Side-chain changes in a minibinder against a Eubacteriales multidrug transporter

The target was a protein from Eubacteriales annotated as a multidrug transporter, and the sequence used may be only one domain of it.

Target sequence: MEPSKKDWKLFKDKIGSWQESYMEKLIKEYMTFLNDDLPASTKFWELEKKIKQDKKKPGVILELRKRDMLFDIIRLINDGVITMDNLSDFTDELRENVKVLQERLNYEI

Starting binder, 75 residues: SLELLIRLLEYMGDILADPDGDDDDDDDDDDDGGGSPAARRRRIARAAKRAFLPKIRKIYDILLPDVRREMAAQQ

Folding the sequences together gives this model.
């Protein structure tokens, strides 16, 4: 399934800001963690672990390929990086495909 | 619609059969030996995609019988 030129251009244009907003949320969570009453060495090594784990999320690192765009959007919604509202400028075809897959994903939880 | 579900099944089947398959957008020319930060991020991104595949397989398995029922009903 190949995305339209409109949808692919929109995705490339928007993904950076979506990831920036998501990483801002992660930074706030790290700041809360670092304010805990824990030894400095524990904070240091747990922070490294948290960052390593978060790098696996599409809101942090994503390889952009046309083939993967629908799949990447589903992963971004599943992780709470975006919602259907963030897709308002995309084609009706894309939004319908996302809705169908999201319904089935929610059913499977 | 039935046609939409068939296309989604085909898409999921293609991803599940070949997750790292050919990129039809050939703007990506970034193989530099695997030690660079970009290559490491690419490997991380691909591993994360593979870790999501079980969820896609479950959706595929749910949709397939629905599509088969719908196709039979149209005959």
């Amino acid at each position: 399934m190949e995305p339209s030129k409109k949808d692919w251009k929109l995705f490339k244009d928007k993904i950076g800001s979506w990831q920036e907003s998501y990483m801002e949320k992660l930074i706030k969570e790290y700041m809360t963690f670092l304010n805990d009453d824990l030894p400095a060495s524990t904070k240091f090594w747990e922070l490294e672990k948290k960052i390593k784990q978060d790098k696996k999320k599409p809101g942090v690192i994503l390889e952009l390929r046309k083939r993967d765009m629908l799949f990447d959007i589903i992963r971004l919604i599943n992780d709470g990086v975006i919602t259907m509202d963030n897709l308002s400028d995309f084609t009706d075809e894309l939004r319908e495909n996302v809705k169908v897959l999201q319904e089935r994903l929610n059913y499977e939880i | 619609s039935l046609e939409l579900l068939i296309r989604l099944l085909e898409y999921m089947g293609d991803i599940l059969a070949d997750p790292d398959g050919d990129d039809d957008d050939d703007d990506d020319d970034d193989d530099d030996g695997g030690g660079s930060p970009a290559a490491r991020r690419r490997r991380i991104a691909r591993a994360a995609k593979r870790a999501f595949l079980p969820k896609i397989r479950k959706i595929y398995d749910i949709l397939l019988p629905d599509v088969r029922r719908e196709m039979a009903a149209q005959q």

The site combined hydrophobic helical residues of the target, including F71, I74, V100, L101 and L105, with charged ones such as E63, R65, R67, D68 and E93. The binder met it with two helices and the acidic loop between them. All structures and binding effects described here were calculated, and none was measured. Each mutant was made from the best design so far, called the reference, and compared with it. Mutated positions always belong to the binder.

For G21D in the loop with I62V in helix 2, the predicted consequence for complex formation was a gain. G21 had made a backbone hydrogen bond to target R65, which D21 only grazed. I62 had rested against target Y107, whereas the shorter V62 lightly touched target R104. These sparser contacts did not explain the gain, and neither mutation could be credited alone. The pair became the reference.

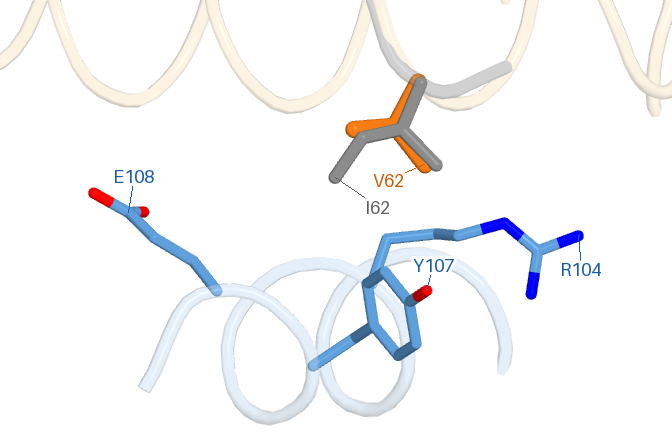
I62V near target R104, Y107 and E108, with the old side chain in gray, the new one in orange and target residues in blue. These views use one predicted model apiece and draw its polar contacts as dashes; the discussion ignores those that don't recur across predictions.

The mutant with R7H in helix 1 and K55F in helix 2 was predicted to bind less strongly. H7 still lay against target M1 but lost the arginine's salt bridge to target E93, while F55 leaned on target L105 as the lysine had. Histidine is shorter than arginine and mostly uncharged, so the broken ion pair was a plausible cause, although K55F may have contributed.

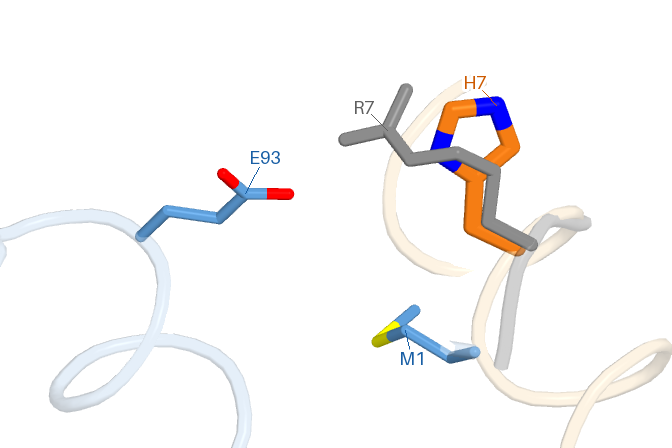
R7H beside target M1 and E93.

For I44N with I56E, both in helix 2, the computed change in binding was a large decrease, and the complex had no reliable structure. I44 had packed against target K55 and I61, and I56 against target F71. Both replacements put polar groups into greasy contacts. Burying a glutamate beside an aromatic ring would be especially costly, but the two effects were not separated.

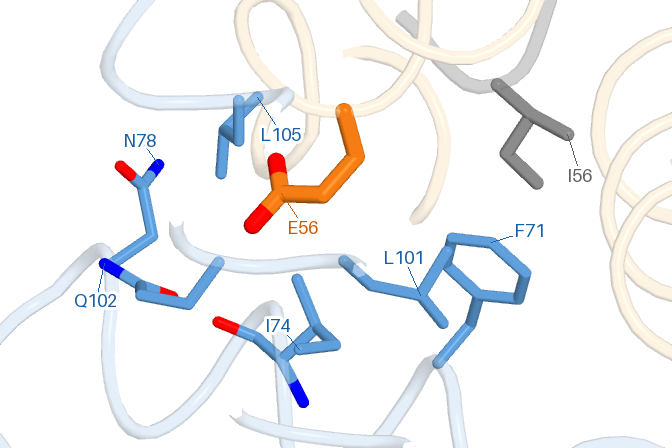
I56E laid onto the earlier design's pose, near target F71, I74, L101 and L105.

When R7T and L8E were made in helix 1, predicted binding went down sharply, again without a dependable arrangement of the two chains. R7 had touched target M1 and paired with target E93, while L8 had nestled against target N97, V100 and L101. Together the mutations removed a positive charge and added a negative one near an acidic, partly hydrophobic surface, which probably suited neither feature.

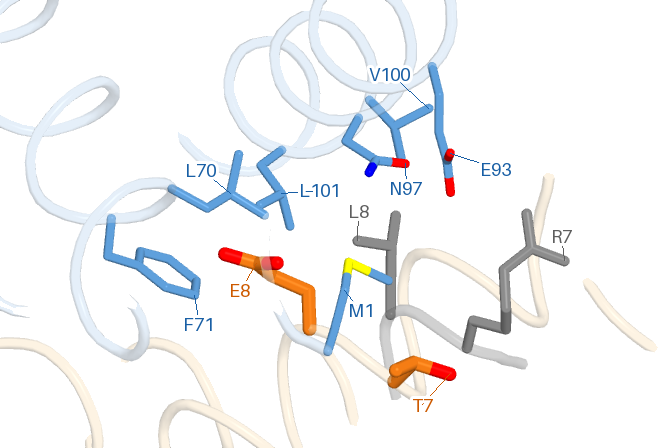
L8E and R7T laid onto the earlier design's pose, near target E93, N97, V100 and L101.

With A48L in helix 2, modelled binding worsened greatly, and the binder could not be placed with confidence. The alanine had sat against target K56. Its methyl group presumably occupied a space too tight for a branched leucine side chain.

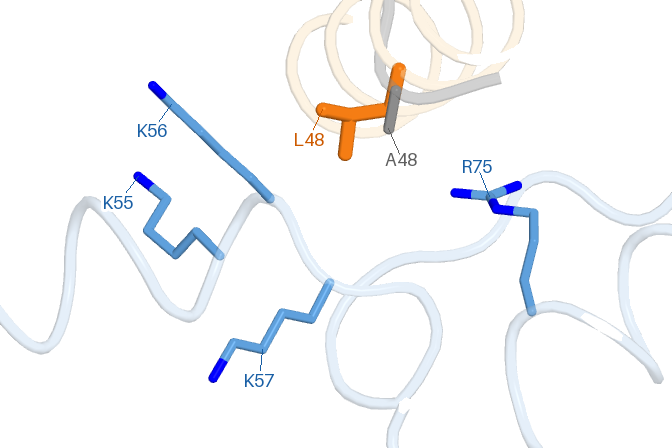
A48L among target K55, K56, K57 and R75.

With L4R in helix 1 and A48S in helix 2, the binder's hold was predicted to tighten. L4 had merely rested on target E96. R4 kept that contact and added a salt bridge and hydrogen bonding to target E93 and N97, matching a long cationic side chain to an acidic patch. S48 stayed small but hydrogen-bonded to the backbone of target K56 and to target R75, where alanine had offered only packing. Either mutation could have helped, and both passed into the new reference.

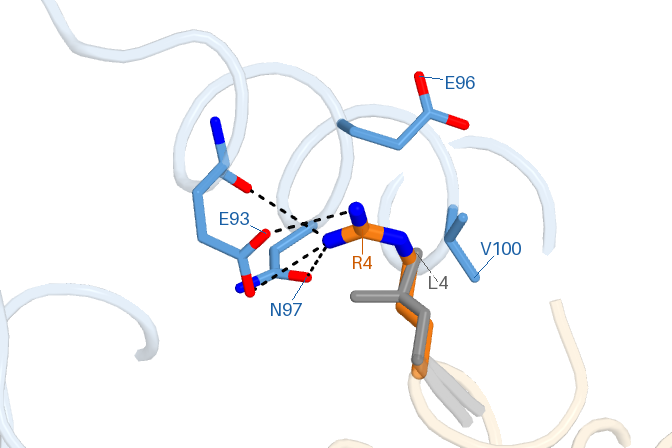
L4R near target E93, E96, N97 and V100.

For F52Y in helix 2, the expected consequence was a loss of binding. The phenylalanine had lain among target F71, I74, R75 and N78. Tyrosine gained a hydrogen bond to N78 but no longer reached I74, and binder D18 lost its backbone bond to target R67. The hydroxyl may have shifted the ring from its hydrophobic seat, at a cost the new bond did not repay.

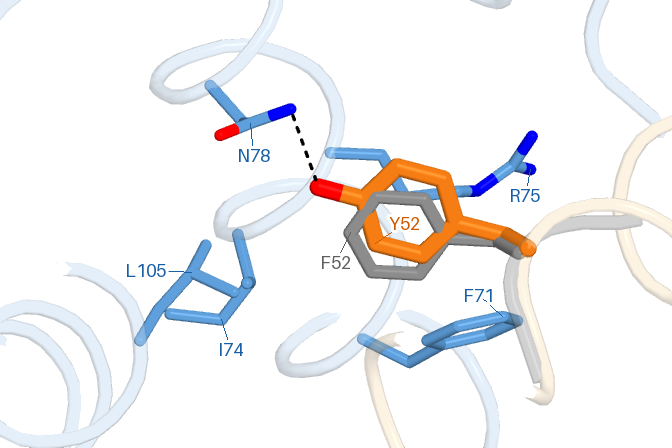
F52Y among target F71, I74, R75, N78 and L105.

The I15Y mutant, altered in helix 1, was predicted to bind more strongly. Isoleucine had touched only target F71. Tyrosine retained that contact, extended along target R67 and D68, and hydrogen-bonded to D68, while binder M12 also came against F71. A ring with a polar tip appeared to suit this boundary between hydrophobic and charged surface. Although binder L8 and Y11 lost some packing, I15Y was carried forward into the reference.

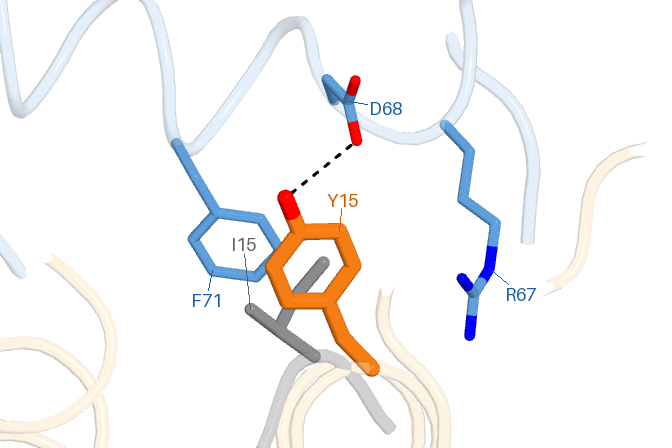
I15Y beside target R67, D68 and F71.

For D21A in the loop, the computed change in binding was essentially none. The aspartate had only skimmed target R67. Alanine made a backbone hydrogen bond to target R65, as did binder P19, but binder R42 lost its salt bridge to target E63. The carboxylate at position 21 thus seemed dispensable, and the reference was retained.

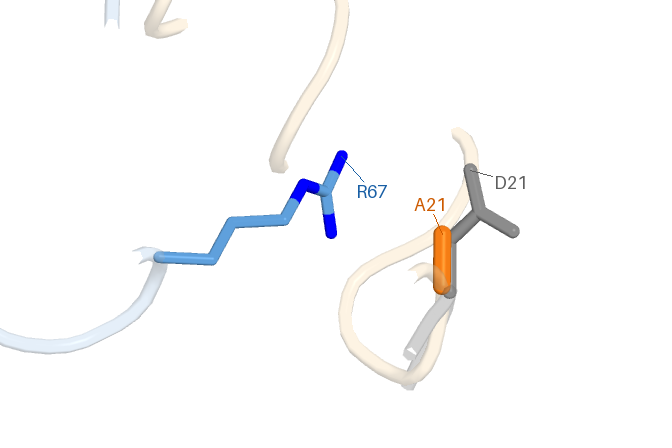
D21A near target R67.

When D21A was combined with K55H in helix 2, predicted binding stayed about level. This time A21 settled against target R67. H55 preserved the lysine's packing on target L105 and added a hydrogen bond to target E108, while binder F52 lost touch with target N78. Since D21A alone had been neutral, histidine seemed to be tolerated at position 55 without offering an advantage, and neither mutation was kept.

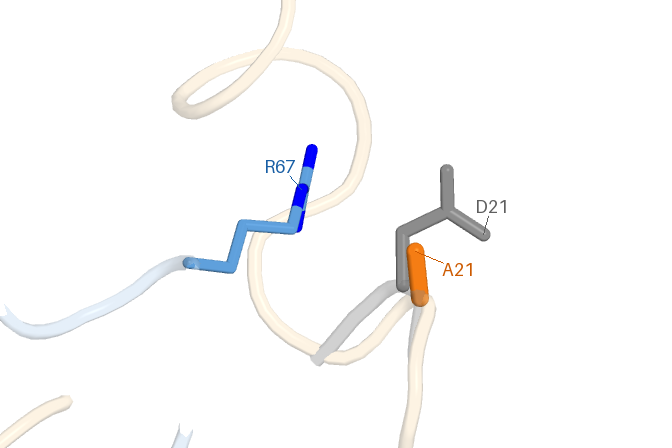
D21A near target R67, in the mutant that also carried K55H.

With R4H in helix 1 and I59L in helix 2, modelled binding worsened. H4 still hydrogen-bonded to target N97 and touched target E93, but it lacked the salt bridge that R4 made to target E96 in this reference. L59 covered target L101, R104 and L105 just as isoleucine had. The lost charge was the more visible explanation, although the change in branching at position 59 could also have mattered.

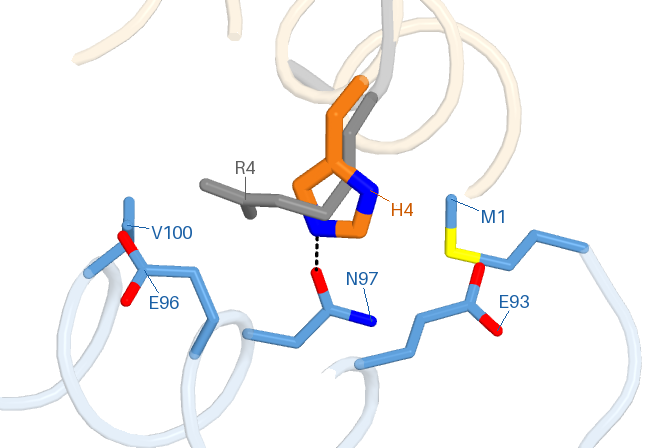
R4H near target E93, E96, N97 and V100.

With D20Q in the loop, the binder's predicted hold was about as firm as before. D20 had made only glancing contact with target R65 and R67. Q20 lay against R67 and formed a backbone hydrogen bond to R65. As at position 21, extra loop contacts brought no evident benefit, perhaps because ordering a flexible segment has its own cost. The reference was unchanged.

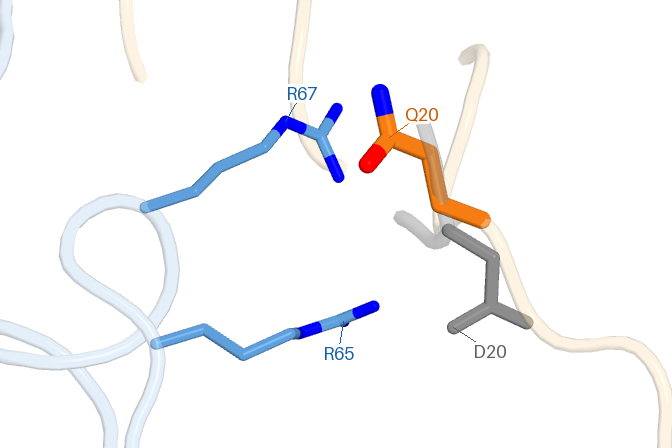
D20Q beside target R65 and R67.

For I59Y in helix 2, the predicted consequence was a large loss of binding. Isoleucine had fitted against target L101, R104 and L105. Tyrosine kept L105 but left the others, reaching instead to target I74 and hydrogen-bonding to target N78. Binder F52 lost its own contact with I74, suggesting that the bulky ring both vacated a useful position and crowded a neighbour.

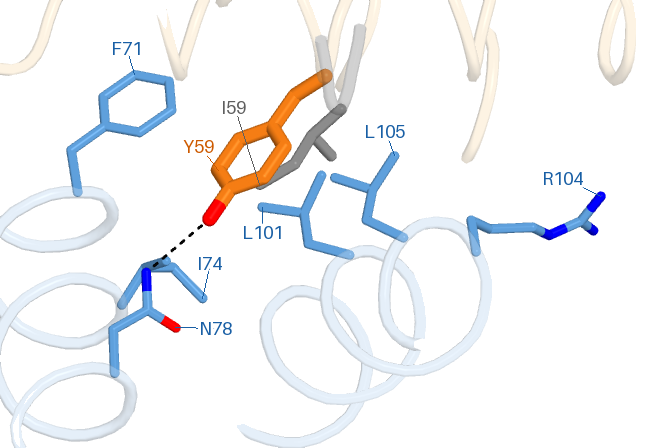
I59Y among target I74, N78, L101, R104 and L105.

The Y15D mutant was expected to bind far less strongly, and it yielded no trustworthy model of the complex. The mutation removed the helix 1 ring that had spanned target R67, D68 and F71 and hydrogen-bonded to D68. Aspartate was too short to replace that packing, and its charge would probably have been repelled by D68.

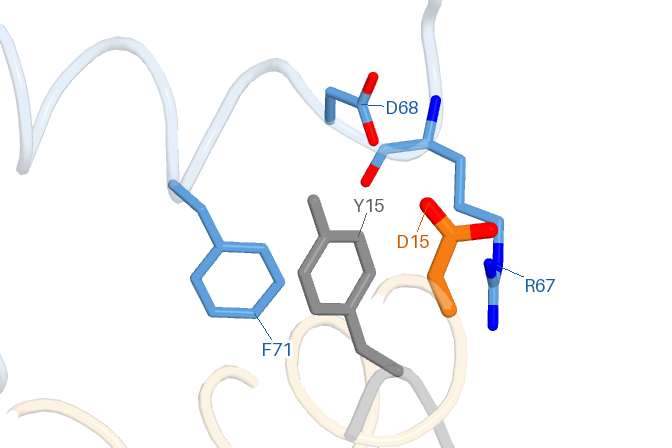
Y15D laid onto the earlier design's pose, near target R67, D68 and F71.

For R46Y with F52L, both in helix 2, the computed change was a steep decrease in binding. R46 had formed a salt bridge with target E63, despite lying near the like charge of target R65, whereas Y46 found no stable partner. L52 retained target I74 and R75 but exchanged N78 for L105. The lost ion pair and the lost aromatic surface could each have contributed.

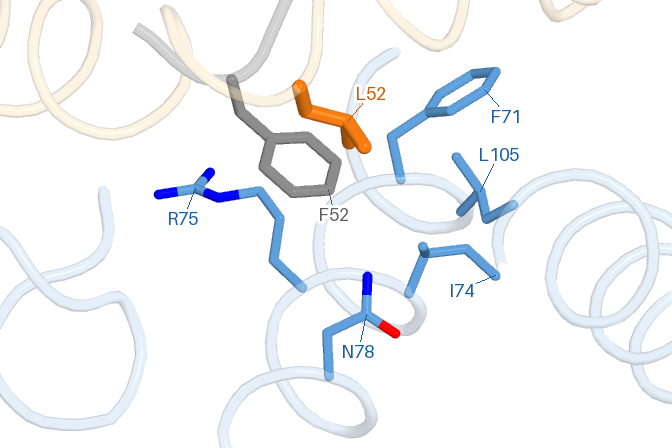
F52L among target F71, I74, R75, N78 and L105.

When R41Q was made in helix 2, predicted binding stayed roughly where it was. Arginine and glutamine both lay against target I61. That contact probably depended on the aliphatic stem they share, with little need for charge. The mutation was not adopted.

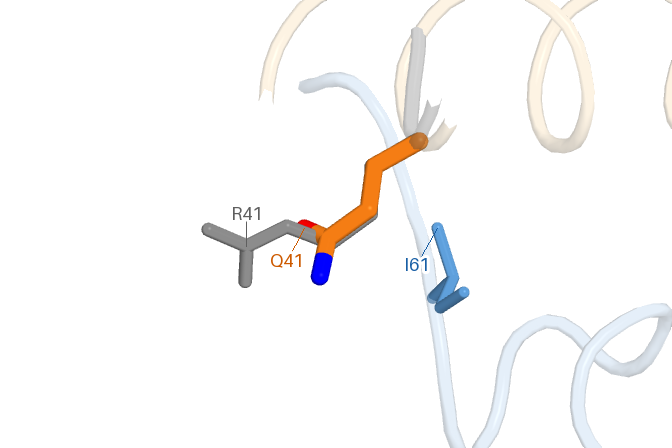
R41Q beside target I61.

With I56T and K58R in helix 2, modelled binding worsened markedly. T56 still touched target F71, but with a smaller and more polar side chain. K58 had only brushed target Y107 and I109, and R58 made no lasting contact. Binder Y11 also lost its hydrogen bond to the backbone of target R67. Poorer hydrophobic cover of F71 was a reasonable inference, consistent with the earlier I56E mutant, but position 56 was never changed alone.

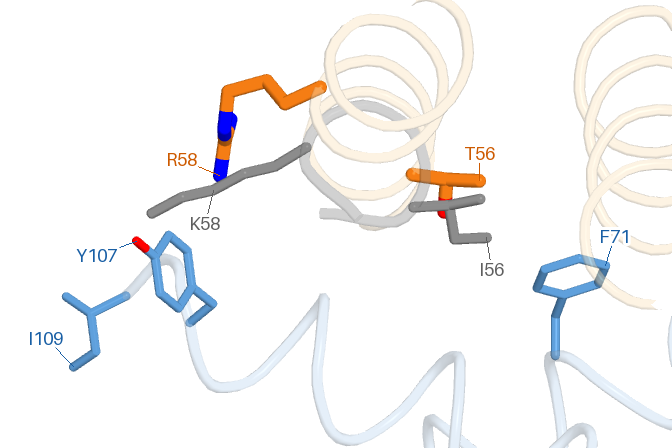
K58R and I56T near target F71, Y107 and I109.

With R42T and I59N in helix 2, the binder's hold was predicted to loosen. R42 had packed and formed a salt bridge with target E63, which the short T42 scarcely reached. N59 kept target L105 but gave up L101 and R104. An ion pair and hydrophobic packing were therefore lost together, and their separate costs remained unknown.

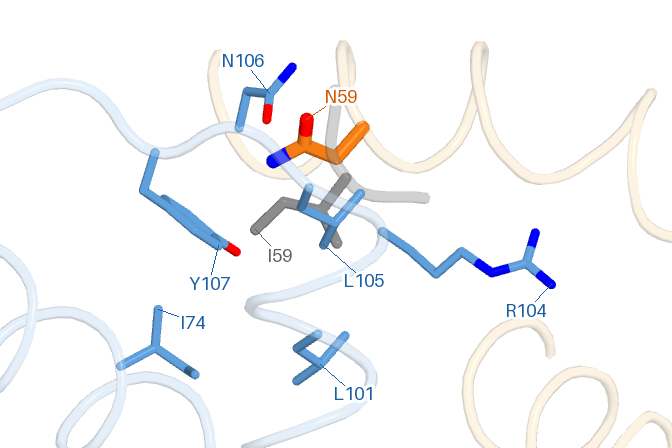
I59N near target L101, R104 and L105.

For Y15V in helix 1 with F52W in helix 2, the expected consequence was a large loss of binding. V15 touched only target F71, abandoning R67 and the hydrogen bond to D68, and binder D14 and D18 lost their backbone bonds to R67. W52 added target F71 and L105 to the phenylalanine's contacts with I74, R75 and N78. That broader contact evidently did not make up for the lost tyrosine, and the larger ring may itself have strained the fit.

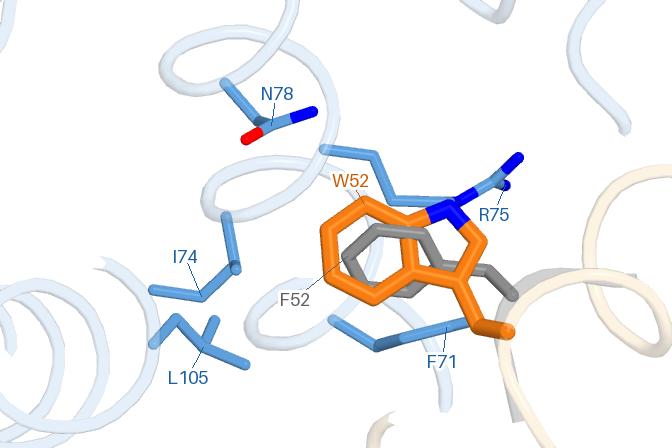
F52W among target F71, I74, R75, N78 and L105.

The best design overall carried L4R, I15Y, G21D, A48S and I62V. It was predicted to bind far better than the starting binder, and its interface was modelled with confidence.

Final binder: SLERLIRLLEYMGDYLADPDDDDDDDDDDDDDGGGSPAARRRRIARASKRAFLPKIRKIYDVLLPDVRREMAAQQ

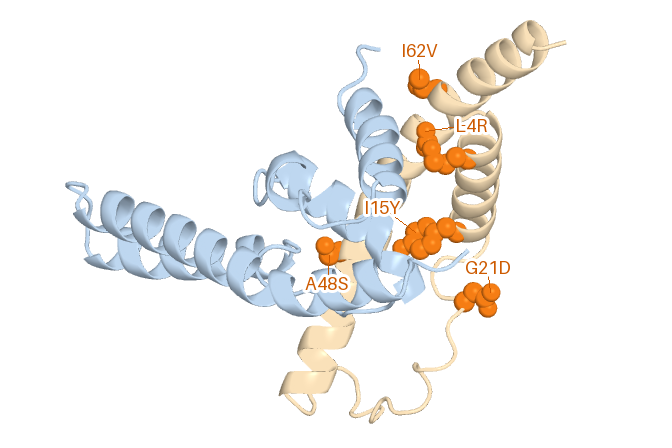
The whole final complex, with the target in pale blue, the binder in pale orange and side chains that differ from the start as orange spheres.

The predictions favored a closely fitted hydrophobic core with complementary charges around it. In the core, binder L8 and M12 covered target V100, L101 and F71, while F52, I56 and I59 met target F71, I74, L101 and L105. Phenylalanine fared best at position 52 and isoleucine at 56 and 59, although several alternatives were tested only in pairs. The clearest single gain came from tyrosine at position 15, which reached from target F71 to D68. Position 48 appeared to need a small side chain, with serine able to bond to target K56 and R75.

At the rim, the predictions favored arginines at binder positions 4 and 7 facing target E96 and E93, and at 42 and 46 facing target E63, though each was changed only alongside another mutation. Positions 20, 21 and 41 tolerated the substitutions tried. The changes to avoid were polar or acidic residues in the core, extra bulk at positions 48 and 59, and a short side chain at 15. A new hydrogen bond did not improve predicted binding when it came at the expense of core packing.